Biochemist: The target is YtxJ, a bacillithiol system redox-active protein from Bacteroidota. Its sequence is: MLHTEQPTSLNWHDLVSLDQLDELVARSHTRPVAIFKHSTRCGISAMAKFQLEHHWDLHPEEVDMYYLDLLTYRPVSNEIAERFGVWHQSPQLIVLRQGEVAYHTSHSAISVRNLRKALAA

The starting design is a 75-residue minibinder: QQLEEEEALLIFMLDFYRKHYPIARVRLAAVAEGGGEEDALDEQEYRDELRELPKLRRRARRALRRVRAEMAQQQ

Predicted starting complex, target first:
């Protein structure tokens, strides 16, 4: 068992509904929640997702990662921008703590390294 | 070895960024002619992609040169 352990893999929670936004805000009071906005038509989004997955080394208790297909679930994507006051970008990573935006970044700044730094703050 | 794996990833990333720039240009032109509200959101995303891809390519090229220099020193 132990000697077959792979590095921690990124476990995405799908974000597909407005009701889930209330749930993840509540969850952010227990541990940080990250929302990853991804466009299936955008090469930068595809590479950002790949790099997060490929370099992932965070423990499951450090952050709950939510994947949002922003093309399929545009109303959810729009609500995030309005509710949290963060201008839409694609791709975008938004971290919530205690119901508030603690960190957000986009495009080339999306990385495990930067996320880890934001979580340690 | 980790350096060889890192080099392979950077080569893959550079090829990916290179291929996606002209795709984004074609998609932007097509979306700009569509004119709908959903097309405006797609248009913004393609414009952002065209702005960011050159930056990503330059960063990856710098990283690749650094990795290759380090590999040569270990030989």
């Amino acid at each position: 068992m132990l000697h077959t352990e792979q590095p921690t893999s990124l476990n995405w929670h799908d974000l597909v509904s407005l009701d889930q936004l209330d749930e993840l805000v509540a969850r952010s009071h227990t541990r940080p929640v990250a929302i990853f906005k991804h466009s299936t038509r955008c090469g930068i989004s595809a590479m950002a997702k790949f790099q997060l997955e490929h370099h992932w080394d965070l423990h499951p208790e450090e952050v709950d990662m939510y994947y949002l297909d922003l093309l399929t679930y545009r109303p959810v994507s729009n609500e995030i921008a309005e509710r949290f006051g963060v201008w839409h970008q694609s791709p975008q990573l938004i971290v919530l703590r205690q119901g508030e935006v603690a960190y957000h970044t986009s495009h080339s700044a999306i990385s495990v390294r930067n996320l880890r730094k934001a979580l340690a703050a | 070895q980790q350096l060889e794996e890192e080099e392979a990833l950077l080569i893959f990333m550079l090829d990916f960024y290179r291929k996606h720039y002209p795709i984004a240009r074609v998609r932007l032109a097509a979306v700009a002619e569509g004119g709908g509200e959903e097309d405006a959101l797609d248009e913004q995303e393609y414009r952002d992609e065209l702005r960011e891809l050159p930056k990503l390519r330059r960063r990856a090229r710098r990283a690749l040169r650094r990795v290759r220099a380090e590999m040569a020193q270990q030989q």

Where does it sit?

Structural biologist: Its first helix lies against target G43, M47, F50 and Q51, while its second reaches target R41, C42, I44, R74, H88, S90, H107 and S108. All structures, gains, losses and ties here are computed rather than measured. Edited residues are always the binder's, and the partners they touch are the target's.

Biochemist: Binder L41 rests against target R74. Could L41Q boost binding?

Structural biologist: Yes, a boost is predicted, making this the incumbent, the best design so far and the base for further edits. Glutamine hydrogen-bonds to R74 and N78, probably suiting this polar patch better than leucine.

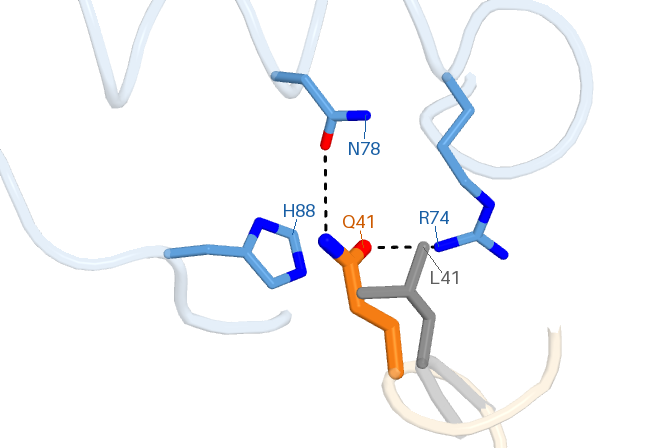
L41Q beside target R74, N78 and H88, with the old side chain gray, the new one orange and target residues blue. The close-ups each come from a single predicted structure, whose polar contacts are dashed; the text counts only contacts that most of the models share.

Biochemist: D42 forms salt bridges with target R41 and R74, E52 touches I44, and L56 touches I44 and S108. Is D42L/E52Q/L56A a stronger binder?

Structural biologist: Yes, it's predicted to be stronger, and all three edits stay. L42 meets L71, Q52 meets H107, and A56 just grazes S108. A hydrophobic contact may outweigh exposed salt bridges, but no edit can be credited individually.

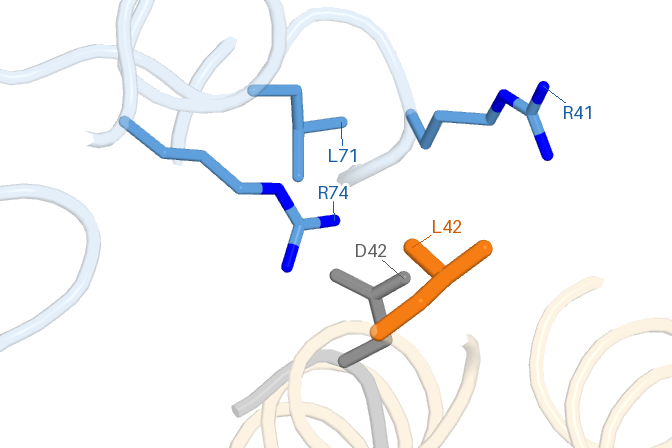
D42L beside target R41, L71 and R74.

Biochemist: Y17 leans on target M47. Assume Y17V is introduced. Is binding predicted to drop?

Structural biologist: Yes, sharply. Valine makes no lasting contact, and binder F12, H20 and E45 lose interactions too. Tyrosine's reach probably helps seat the first helix.

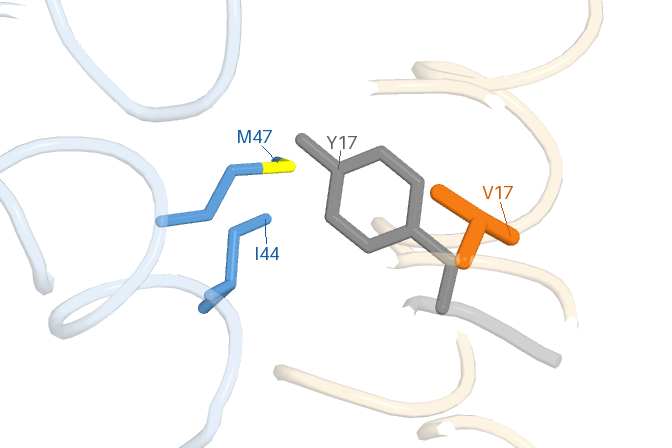
Y17V beside target I44 and M47.

Biochemist: F12 touches M47 and F50, E45 hydrogen-bonds to H88 and S90, and R59 to S108. Could F12V/E45Q/R59Y improve binding?

Structural biologist: No, it's expected to reduce binding. V12 and Y59 have no steady partners, and Q45 bonds to target S39 instead. Any of these changes could contribute.

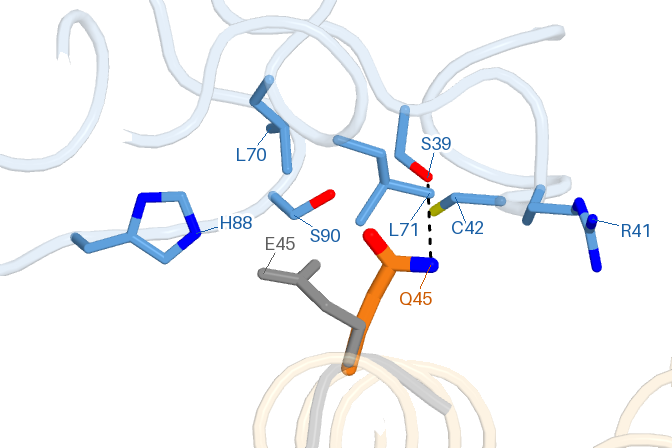
E45Q beside target S39, H88 and S90.

Biochemist: Take E45Y alone, replacing that same partner of H88 and S90. Is this variant stronger?

Structural biologist: No, it's modelled as far weaker. Tyrosine lies against L70 and L71, which apparently cannot compensate for glutamate's lost charge and hydrogen bonds.

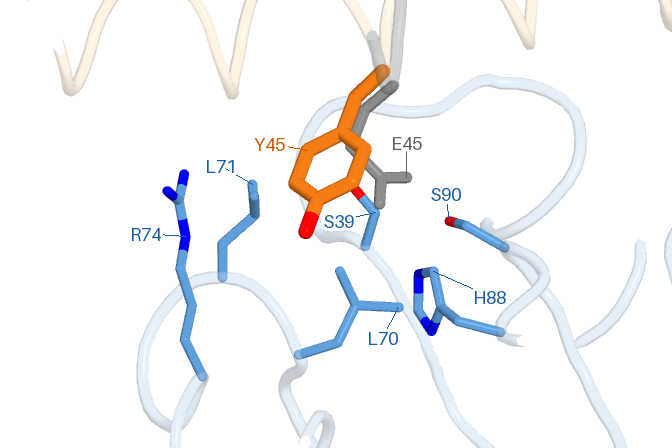
E45Y beside target L70, L71, H88 and S90.

Biochemist: R59 rests on S108 and hydrogen-bonds to it. With R59K, is binding predicted to drop?

Structural biologist: No, it's predicted to rise, and this becomes the incumbent. Lysine bonds to the S108 backbone, though binder Q41 loses its hydrogen bond to R74. The compact amine may fit this loop better than arginine's broad tip.

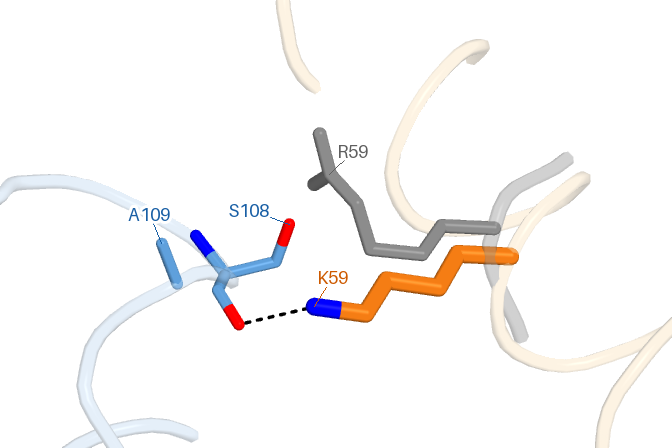
R59K beside target S108 and A109.

Biochemist: E45 now forms a salt bridge with R74, hydrogen-bonds to H88 and touches S90. Could E45F boost binding?

Structural biologist: No, a large loss is predicted. Phenylalanine touches target S39, R41, C42, L71 and S90, but its ring cannot replace those polar bonds. As with tyrosine, matching the chemistry seems to matter more than filling space.

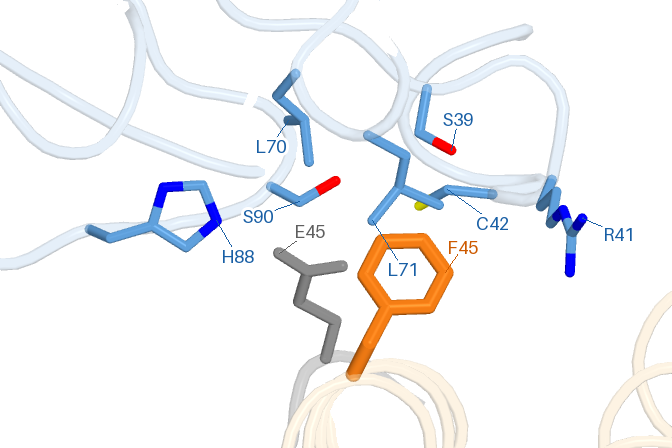
E45F beside target S39, R41, C42, L71 and S90.

Biochemist: V31, in the first helix, has no regular target partner. Is V31E a stronger binder?

Structural biologist: No, it's predicted to bind about as well, so valine stays. Glutamate finds no partner either, presumably being too far from the target.

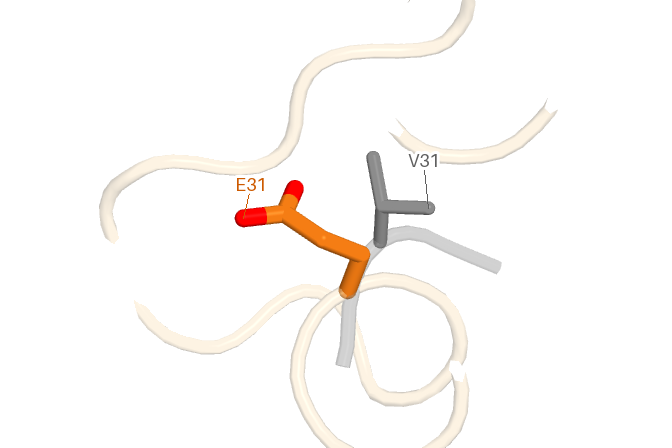
V31E, with no target residue near enough to draw.

Biochemist: E6 hydrogen-bonds to H55, and A56 grazes S108. E49 touches C42 and I44 and bonds to the G43 backbone. Assuming E6Q/E49K/A56H, does predicted binding fall?

Structural biologist: Yes, steeply, and the binder can no longer be placed reliably. Lysine cannot accept a backbone hydrogen bond as glutamate does, which makes E49K a suspect, though the other edits may contribute.

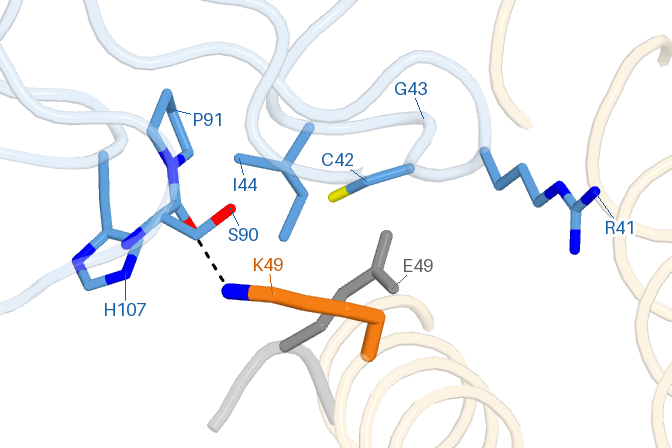
E49K beside target C42, G43 and I44.

Biochemist: F16 covers G43 and M47. Could F16Y strengthen binding?

Structural biologist: No, predicted binding stays level, and the edit isn't kept. Tyrosine retains both partners and adds target A46, suggesting that the shared ring does the useful work.

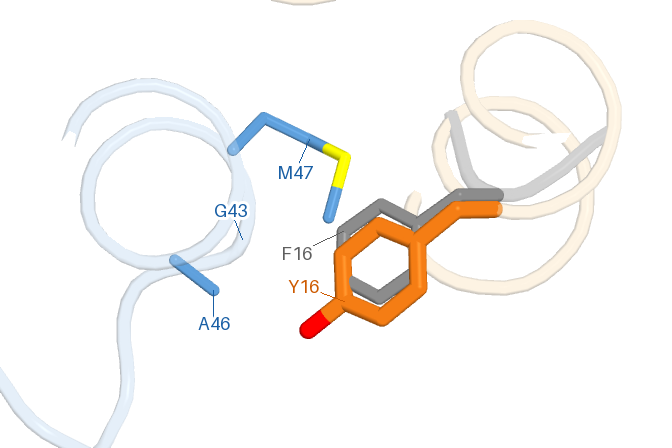
F16Y beside target G43, A46 and M47.

Biochemist: H20 touches G43 and bonds to its backbone, while binder V26, in the first helix, and G36, in a loop, lack steady contacts. Is H20Q/V26A/G36K stronger?

Structural biologist: Yes, it's computed to be stronger and becomes the incumbent. Q20 still touches G43 but without the hydrogen bond, and A26 and K36 gain no partners. The contacts don't explain this gain.

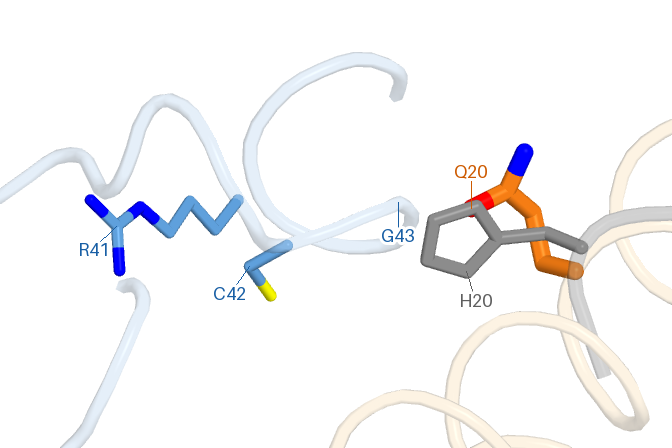
H20Q beside target R41, C42 and G43.

Biochemist: Q41 touches R74 and bonds to N78, Q52 rests on H107, and K59 bonds to the S108 backbone. With Q41S/Q52V/K59M, is a drop predicted?

Structural biologist: Yes, a large one. S41 bonds to R74 and V52 touches I44 and H107, but M59 only brushes S108. Losing the N78 and S108 hydrogen bonds may be responsible, along with looser packing around binder E45.

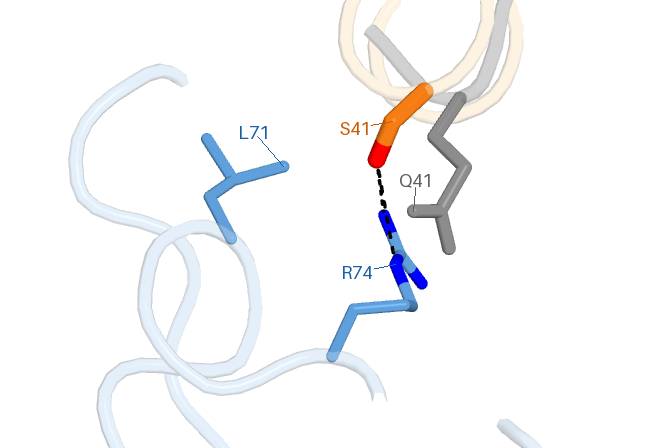
Q41S beside target L71 and R74, with the old binder laid onto the new pose.

Biochemist: M13 touches M47 and Q51, E45 engages R74, H88 and S90, and Q52 meets H107. Could M13Y/E45D/Q52H boost binding?

Structural biologist: No, it's expected to weaken it. Y13 adds F50 and a hydrogen bond to H55, and H52 keeps H107. D45 holds H88 and S90 but lacks the R74 salt bridge, and binder Q41 loses N78. Aspartate may be too short, although it isn't tested alone.

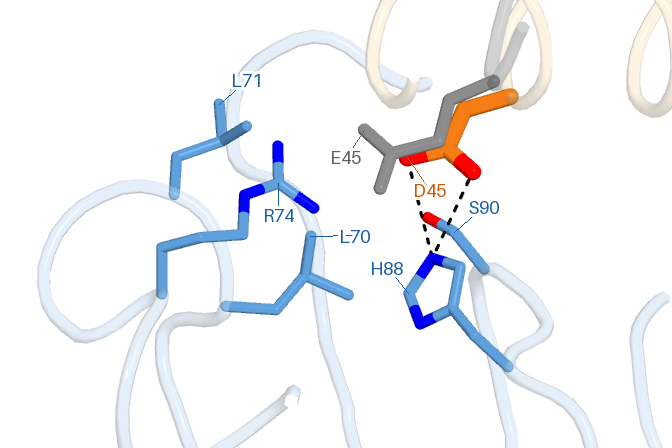
E45D beside target R74, H88 and S90.

Biochemist: Y17 sits on M47, E49 on C42, G43 and I44, and Q52 on H107. Is Y17D/E49N/Q52N a stronger binder?

Structural biologist: No, it's predicted to be far weaker, with no trustworthy arrangement from which to read contacts. Plausibly, a charge suits hydrophobic M47 poorly, and asparagine lacks glutamate's reach to the target backbone.

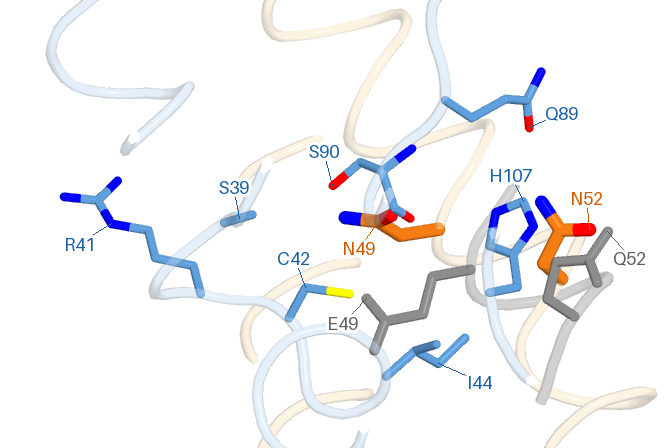
E49N/Q52N beside target C42, I44 and H107.

Biochemist: Suppose M13Y/E45Q/E49I is introduced, where M13 meets M47 and Q51, E45 holds R74, H88 and S90, and E49 bonds to G43. Does predicted binding drop?

Structural biologist: Yes, greatly, and the binder's placement is again uncertain. Neutralizing both glutamates probably undermines the central polar contacts, though the edits' effects can't be separated.

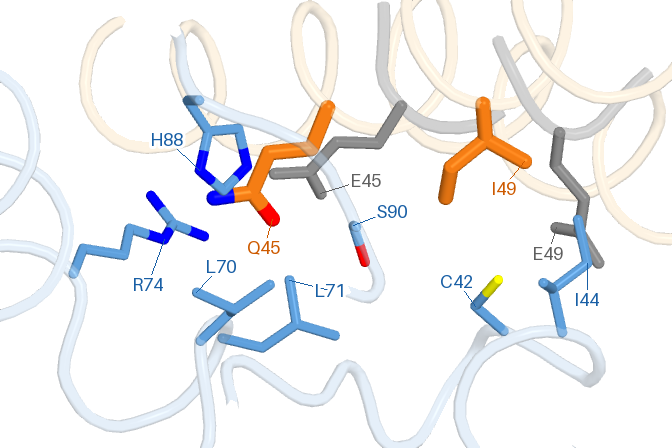
E45Q/E49I beside target C42, I44, R74, H88 and S90.

Biochemist: R27 and Y46 both touch target R41, with R27 bonding to its backbone, and Q52 touches H107. Could R27D/Y46L/Q52F improve binding?

Structural biologist: No, computed binding stays about level, so the incumbent stands. D27 forms a salt bridge with R41, L46 scarcely reaches it, and F52 keeps H107. Gains and losses may cancel, or these positions may simply be tolerant.

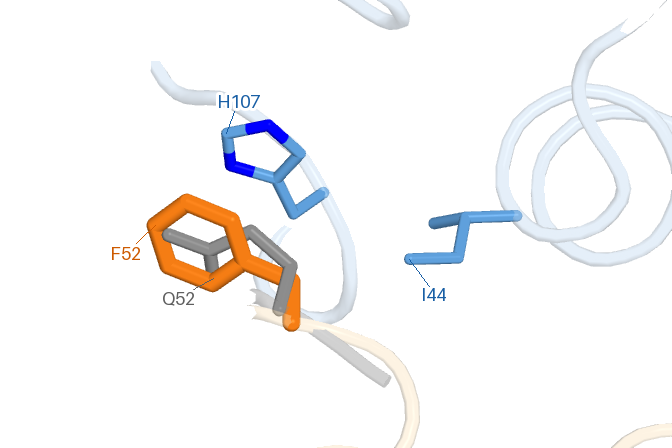
Q52F beside target I44 and H107.

Biochemist: F12 and M13 share M47, M13 also touches Q51, and L42 now only skims target R41, L71 and R74. Is F12M/M13L/L42W stronger?

Structural biologist: No, it's modelled as much weaker. M12 loses steady contact and L13 keeps only M47. W42 presses against R41 and L71, while binder Q41 loses N78 and E45 packs less closely. Thinner coverage by the first helix and crowding by tryptophan are both possible causes.

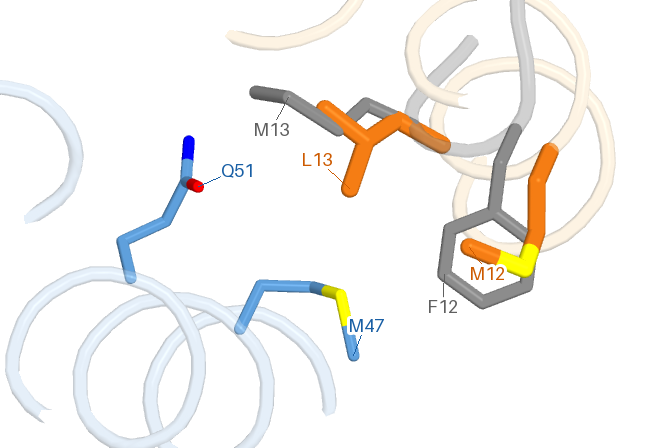
F12M/M13L beside target M47 and Q51.

Biochemist: R27 bonds to the target's R41 backbone, E45 engages R74, H88 and S90, and Q52 touches H107. Assume R27E/E45D/Q52E. Is binding predicted to fall?

Structural biologist: Yes, it's predicted to fall. E27 forms a salt bridge with R41 and E52 keeps H107, but D45 again lacks the R74 bridge, and binder Q41 again loses N78. The repetition points toward aspartate's shorter reach without proving it.

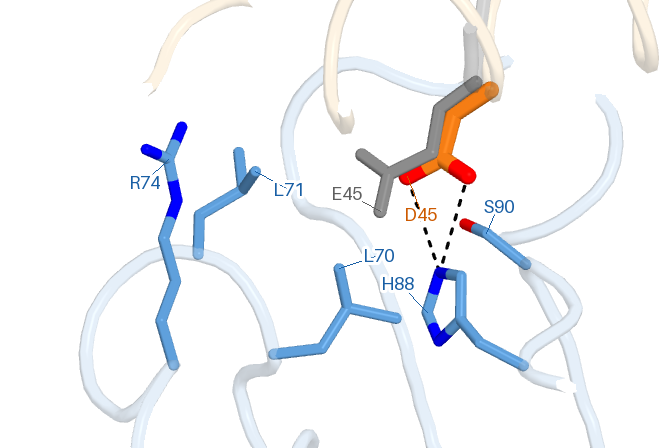
E45D beside target L71, R74, H88 and S90.

Biochemist: Which design comes out best overall?

Structural biologist: The one carrying H20Q/V26A/G36K/L41Q/D42L/E52Q/L56A/R59K. It's predicted to bind far better than the start, with a confidently modelled interface. Its sequence is: QQLEEEEALLIFMLDFYRKQYPIARARLAAVAEGGKEEDAQLEQEYRDELRQLPKARRKARRALRRVRAEMAQQQ

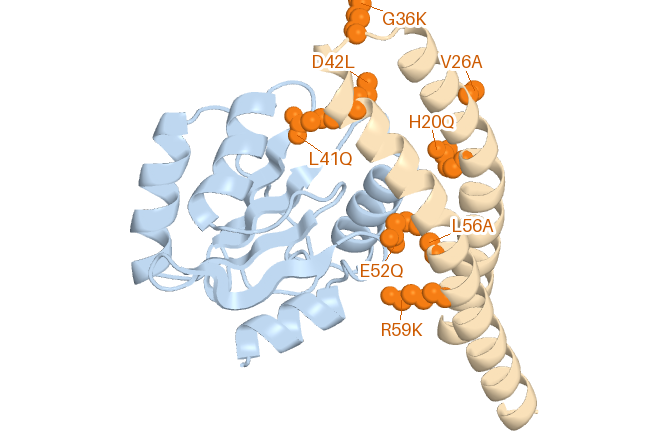
The final complex, with the target pale blue, the binder pale orange and side chains that differ from the start as orange spheres.

Biochemist: So what does this target want from a binder?

Structural biologist: The predictions favor a hydrophobic face on the first helix and well-placed polar groups on the second. Binder F12, M13, F16 and Y17 surround target M47, with binder L9 on F50. Large side chains seem to suit this face: position 16 accepts phenylalanine or tyrosine, while shrinking 17 to valine is costly.

On the second helix, they favor glutamine at 41 for target R74 and N78, glutamate at 45 for R74, H88 and S90, and lysine at 59 for the S108 backbone. Glutamate at 49, against the G43 backbone, also looks important, though it only ever changes alongside other residues. Binder positions 27, 31, 46 and 52 appear more forgiving.

The predictions argue most clearly against aromatic rings at 45. With less certainty, they also discourage shortening or neutralizing either central glutamate, or reversing the charge at 49. Extra contacts elsewhere don't appear to make up for disturbing those polar interactions.